User: The target is the Rieske iron-sulfur subunit of the cytochrome bc1 complex, and the design is a 79-residue minibinder.

Target sequence: METVPTGSPTARRRTVLRGAALASVAGTGLAACSTDGDGGKTPATPTAPVDLGAETEVPKGGAKLYRDANVVVSRSEDGALKAFSTICTHAGCALNKLSGTTLTCPCHGSEFDARTGKVLQAPATEPLHTLSVEAKDGRIVAGPKA

Starting binder: DYFRYILRDVRRVLREIEDDEKYEVLYLAYRYYRRFYDRNPDGLRRGIGRNLSRREYRDFRRDLEDFRRKIRRYRRRNR

Predicted structure:
Amino acid sequence: METVPTGSPTARRRTVLRGAALASVAGTGLAACSTDGDGGKTPATPTAPVDLGAETEVPKGGAKLYRDANVVVSRSEDGALKAFSTICTHAGCALNKLSGTTLTCPCHGSEFDARTGKVLQAPATEPLHTLSVEAKDGRIVAGPKA
Amino acid sequence: DYFRYILRDVRRVLREIEDDEKYEVLYLAYRYYRRFYDRNPDGLRRGIGRNLSRREYRDFRRDLEDFRRKIRRYRRRNR
């Protein structure tokens, strides 16, 4: 019995429109962090493991800034992953720009190397906090070091 | 001049730091504060003025004082 061939790729757009209602109301991160909040959204380093997404998003020699988690992940040419908190060590602002492997703080212009966490430009004087990171089942998971 | 004194004290402490990598990073921070001071001498000398808003003055003062405390603590721990 042949059913209507529905391999039509164009149908996907309409599905998106219906998914708007959502579930994310289950208050995922909202219930945990923002409602407890200290009255505002202070950027913070993750204190528990966080799933950042597909590991293919961080190619060899590249880096990706995960702004919602305050994490940067980089991958060496050999494929090894590294992760750092993107809370600036000068005054606690979130680093909000990544250009190549250079992270920039909007508050006072400190810059950091996403590959090593080292300071590239003042006024910060301490490297970024190092986080654990691993690829697990094709996903990047970062969190505090043990 | 209060800030000139602090910058001189910072520079003197920096000369006592023997770790080359740490010295390099701290010296870049010293240069940042020194350049800010050099570009804003009237505002910093007077507390506020043509070169600085009240907020800019307050932020620079706190940052430089914190930086001075940081390098002095670092030297004590690494004597």

Where is the site?

Model: It lies in the target's loops, around H90, H108 and the stretch from K118 to E126, facing binder helices 2 and 4. All structures and binding effects here are computed rather than measured, so they may be mistaken.

User: Does Y32->L undermine what the starting binder does well?

Model: Yes, it is predicted to undermine it badly. Y32, on binder helix 2, rests against target P123, whereas the leucine variant has no reliable placement on the target. Aromatic rings stack well on proline, and a shorter, branched side chain probably cannot supply that flat face. The starting binder remains the working design.

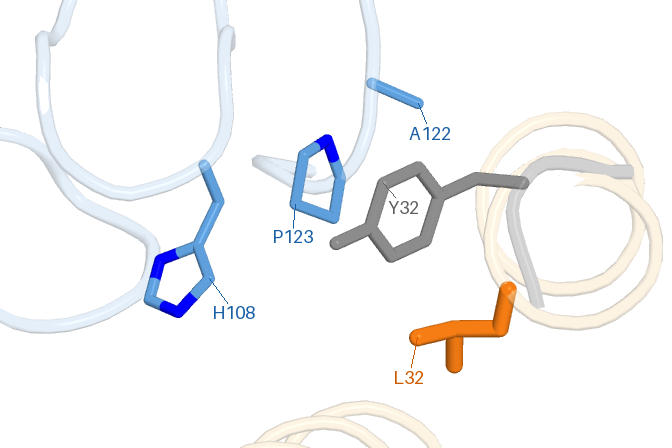
Y32->L near target H108, A122 and P123, with the old side chain gray, the new one orange and target residues blue. Here and below, any dashes link polar atoms that lie close in one sampled model; the text goes by what most predictions agree on, which may be fewer bonds.

User: Do V25->R and K70->N together make a better or a worse binder?

Model: A far worse one in the prediction, with no clear binding position. V25 on helix 2 nestles against target V119 and T125, while K70 on helix 4 hydrogen-bonds to T125. Arginine may crowd that snug spot, and asparagine may be too short for the bond, but their effects cannot be separated.

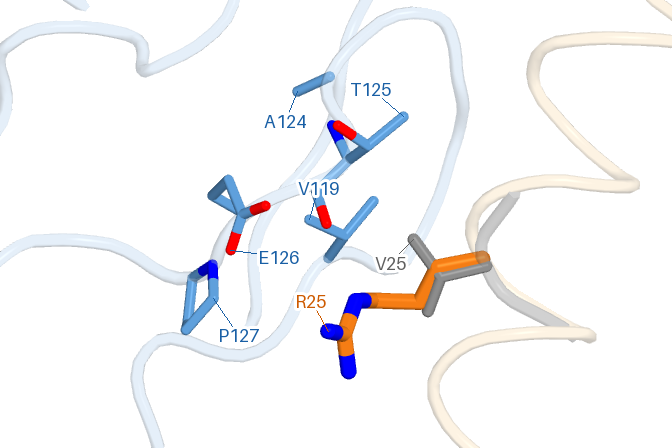
V25->R beside target V119, A124, T125, E126 and P127.

User: Is Y33->H tolerated without loss of affinity?

Model: No, predicted affinity falls sharply. Y33 on helix 2 forms a hydrogen bond with target H90, and the variant cannot be placed with confidence. Histidine can also hydrogen-bond, but it is smaller and may lack the reach or packing that tyrosine provides.

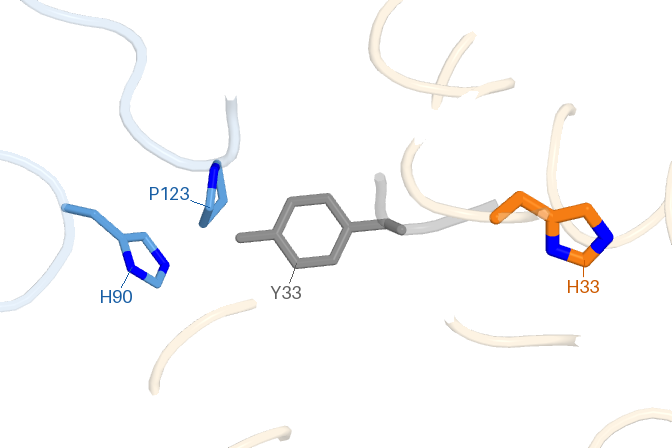
Y33->H with target H90 and P123.

User: Give a verdict on D63->I: tighter, looser or the same?

Model: Much looser, as modelled. D63 on helix 4 only grazes target H90, yet isoleucine leaves the binder without a dependable pose. So light a contact hardly explains the loss, though a polar group may suit the histidine's surroundings better than a branched hydrocarbon.

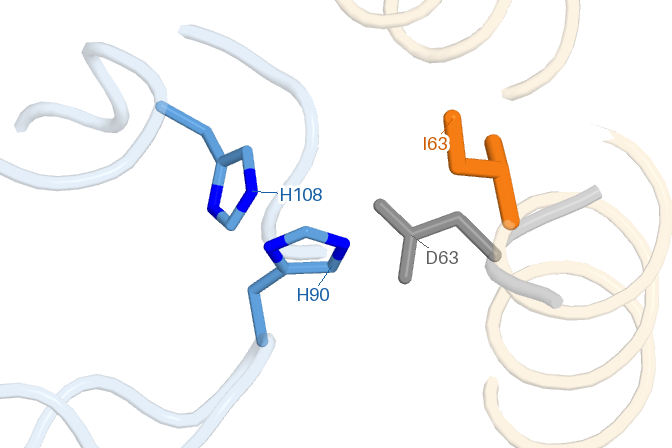
D63->I with target H90 and H108.

User: Is L26->H with K70->A a gain or a loss?

Model: Seemingly a large loss, with no convincing predicted complex. Both original residues meet target T125, L26 by packing from helix 2 and K70 by hydrogen bonding. Histidine makes the first more polar and alanine cannot form the side-chain bond, so either could be responsible.

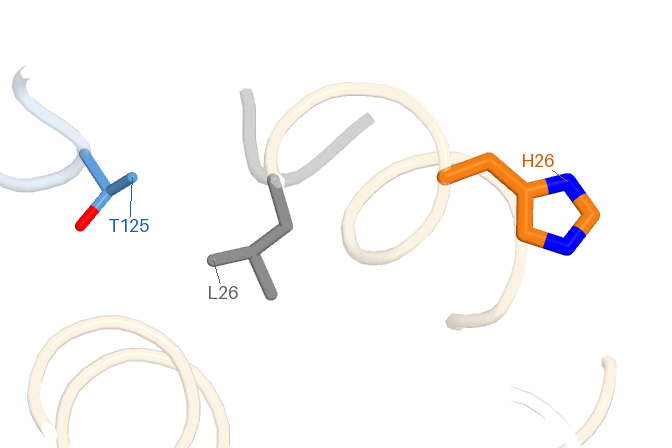
L26->H next to target T125.

User: Does combining A29->F and Y32->M undermine the working design?

Model: Yes, severely, according to the prediction. A29 on helix 2 just brushes target A122, P123 and T125, and the variant finds no settled position. Phenylalanine may be too large for that gap, while methionine removes the ring lying on P123. Neither can be singled out.

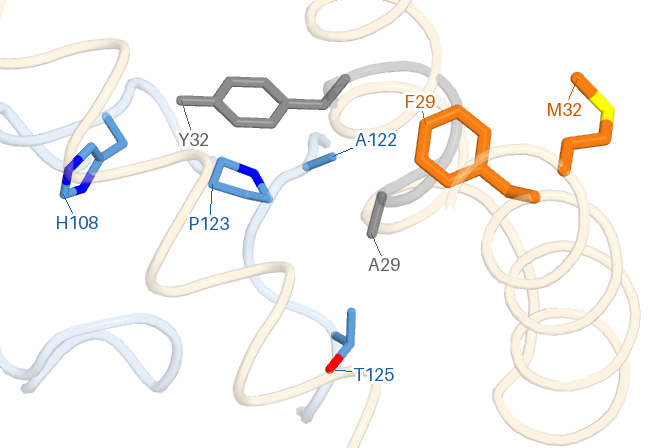
A29->F and Y32->M among target H108, A122, P123 and T125.

User: Is the binder better or worse with Y32->S?

Model: It is expected to be much worse. Tyrosine's packing on target P123 gives way to an uncertain pose. Serine keeps a hydroxyl, though much closer to the backbone, and loses the ring. Alongside the leucine result, this suggests that neither a hydroxyl nor greasiness alone is enough.

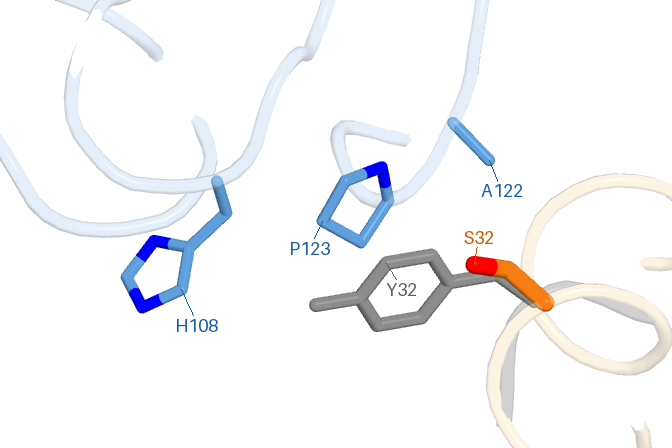
Y32->S with target H108, A122 and P123.

User: Can the binder take L26->T without losing affinity?

Model: No, a large computed loss follows, and the binder's placement becomes unclear. L26 lies against target T125, whose methyl group offers a small nonpolar surface. Threonine is shorter, more polar and less favorable in a helix, any of which could matter. This time position 26 alone accounts for the drop.

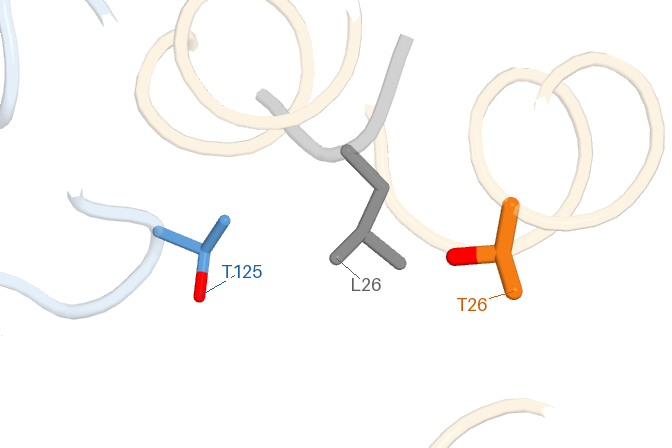
L26->T facing target T125.

User: Tighter, looser or the same for K22->N plus Y32->M?

Model: Far looser in the model, with no trustworthy pose. K22 on helix 2 forms a salt bridge with target E126, which neutral asparagine cannot do. The ring against target P123 goes too, so this variant does not show how much the salt bridge is worth.

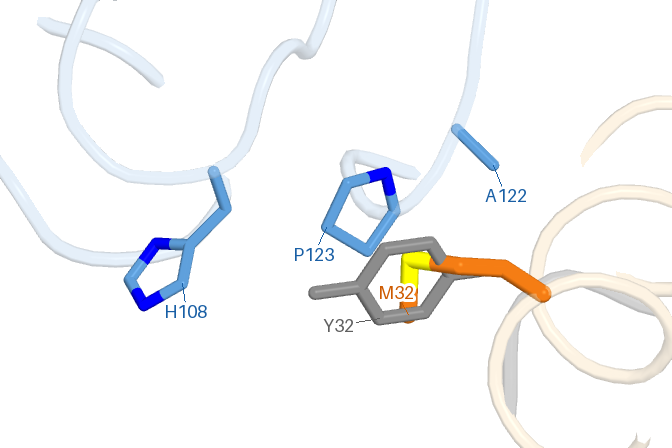
Y32->M close to target H108, A122 and P123.

User: Do Y32->N and F67->L amount to a gain or a loss?

Model: A heavy predicted loss. Y32 covers target P123, and F67 on helix 4 leans on target T125. With both rings replaced by smaller side chains, no clear docking emerges. Lost packing is a plausible cause, but the share belonging to F67 is unknown.

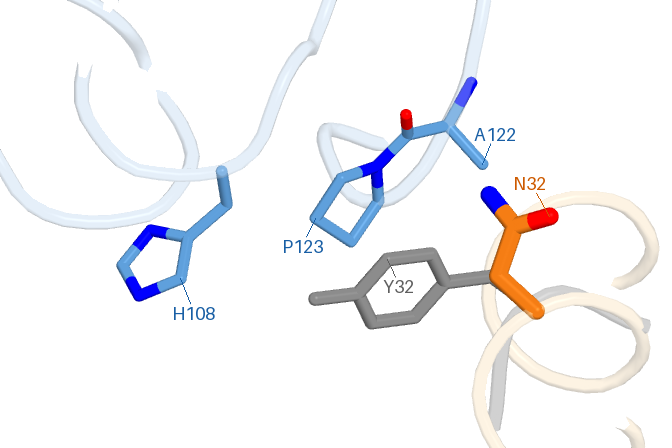
Y32->N alongside target H108, A122 and P123.

User: Does K22->R with V25->I undermine the interface?

Model: Yes, the predicted damage is large, and the pose is no longer well defined. Arginine keeps the charge that pairs with target E126, and isoleucine adds just one carbon to the side chain touching target V119 and T125. Shape may therefore matter as well as chemical class, at one position or both.

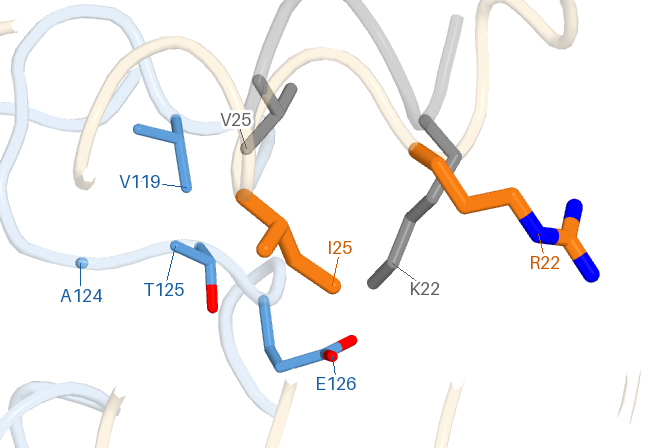
K22->R and V25->I with target V119, A124, T125 and E126.

User: Does L28->M give a better or a worse binder?

Model: A better one, by the prediction. L28 on helix 2 makes only glancing contact with target A122. Methionine packs against target L120 instead, and the binder shifts its position. Its longer, flexible chain probably reaches nonpolar surface that leucine misses. This variant becomes the working design.

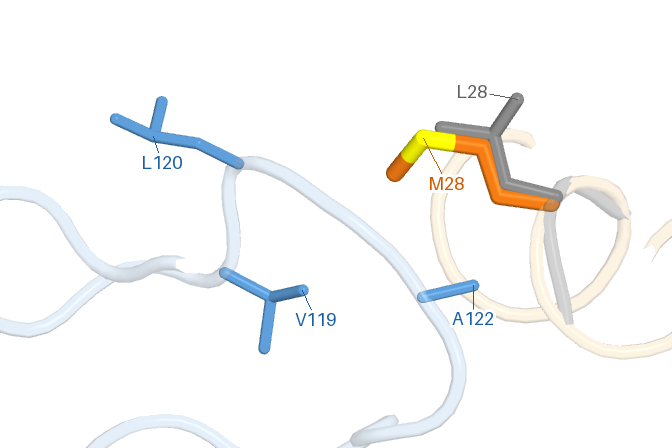
L28->M with target V119, L120 and A122.

User: On that background, is V25->I tolerated by itself?

Model: No, modelled affinity drops. Valine contacts target V119 and T125, but isoleucine keeps only T125 as the pose moves. The extra carbon seems to disturb a close fit, which would also agree with the earlier arginine and isoleucine variants. The working design keeps V25.

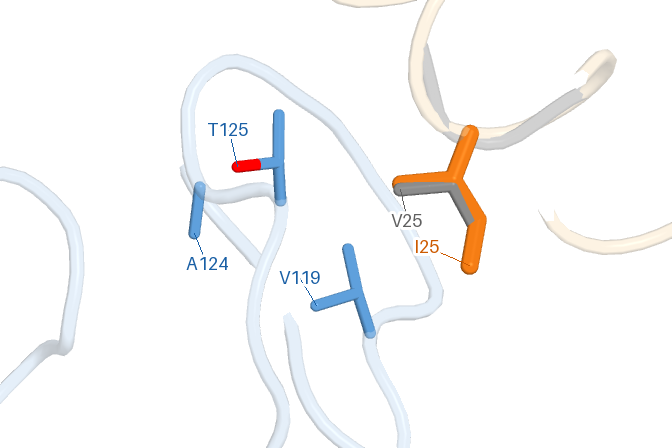
V25->I beside target V119, A124 and T125.

User: What is the verdict on R39->F: tighter, looser or the same?

Model: It is predicted to be much looser. R39 on helix 2 has no lasting contact with the target, yet the phenylalanine variant lacks a credible pose. The contacts do not explain this result.

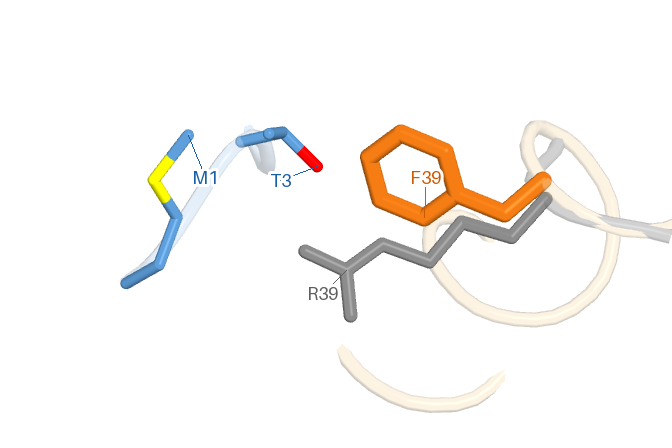
R39->F with target M1 and T3.

User: With M28 in place, is Y32->S a gain or a loss?

Model: Again a large loss in predicted binding. The ring on target P123 disappears, and so does any reliable placement. The added packing from M28 apparently cannot make up for it, so Y32 stays.

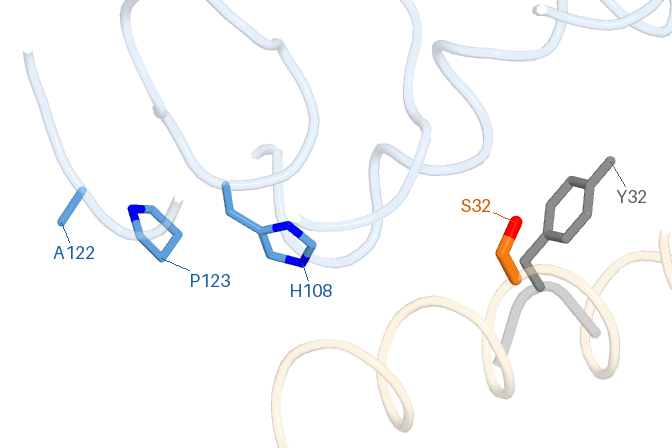
Y32->S near target H108, A122 and P123.

User: Do E16->D and M28->R undermine what the working design does well?

Model: No, they are predicted to build on it. Position 16, on helix 1, makes no steady target contact with either side chain. At 28, methionine's packing on target L120 becomes a light touch by arginine on L120 and A122, and the pose shifts. These contacts do not account for the gain, and neither substitution can be credited alone. Both enter the working design.

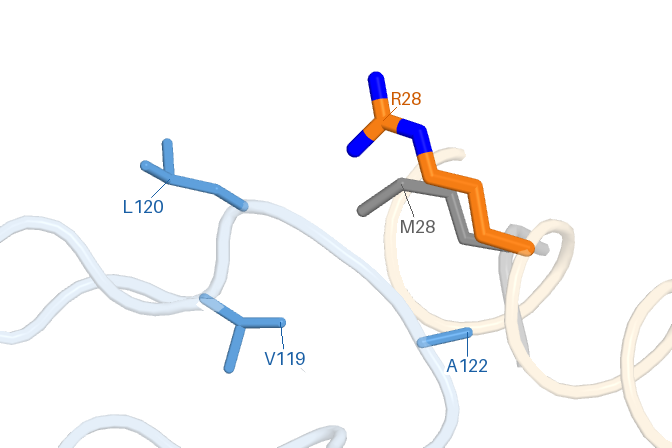
M28->R with target V119, L120 and A122.

User: Does D59->F turn this into a better or a worse binder?

Model: A better binder, as computed. D59 on helix 4 has no persistent target contact, whereas phenylalanine packs against target H90 and H108. An aromatic face suits histidine rings and plausibly extends the interface. The pose also adjusts, so that binder D63 gains a hydrogen bond to H90 while Y33 loses its own. That particular Y33 bond thus appears dispensable in the new arrangement. F59 is carried forward.

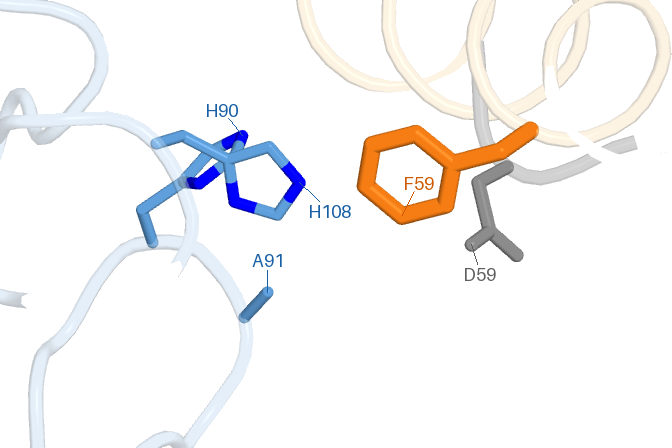
D59->F with target H90, A91 and H108.

User: Which design is best overall?

Model: This last working design, which differs from the start by E16->D, L28->R and D59->F. It is predicted to bind far better than the start, with a confidently modelled interface.

Final binder: DYFRYILRDVRRVLRDIEDDEKYEVLYRAYRYYRRFYDRNPDGLRRGIGRNLSRREYRFFRRDLEDFRRKIRRYRRRNR

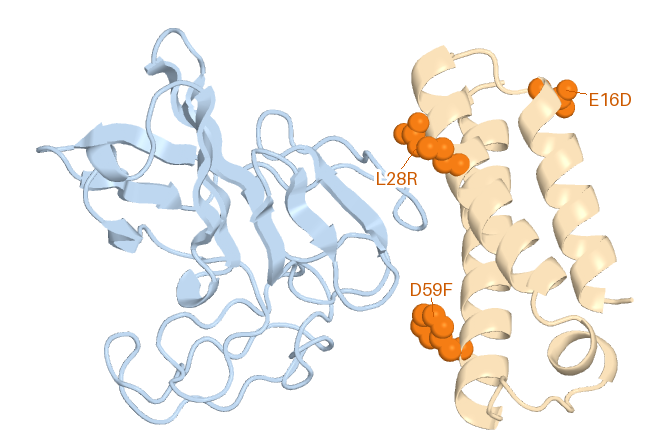
The final complex, with the target pale blue, the binder pale orange and the side chains that differ from the start as orange spheres.

User: What does this target want from a binder?

Model: The predictions favor close packing along the target's loop from A122 to T125. Binder position 32 needs a broad side chain, probably aromatic, with tyrosine covering A122 and P123 in the final model. Target T125 is surrounded by the binder's nonpolar V25, L26 and F67. Compact valine at 25 and leucine at 26 each beat a single replacement, while F67 is only ever changed alongside another residue.

At target H90 and H108, they favor an aromatic ring at binder position 59, with a polar D63 hydrogen-bonding to H90. Complementary charges flank the packing in the final model: binder E21 pairs with target K118, and binder K22 with target E126. At 28, a long side chain seems useful. Methionine improves on leucine, and the final arginine hydrogen-bonds to the backbone of target V119, although these individual polar contacts are of uncertain value.

The predictions argue against removing the ring at 32, enlarging 25, shortening 26 to threonine, or placing histidine at 33 or isoleucine at 63. They also disfavor phenylalanine at 39, so even a position without steady target contact is not necessarily free to change.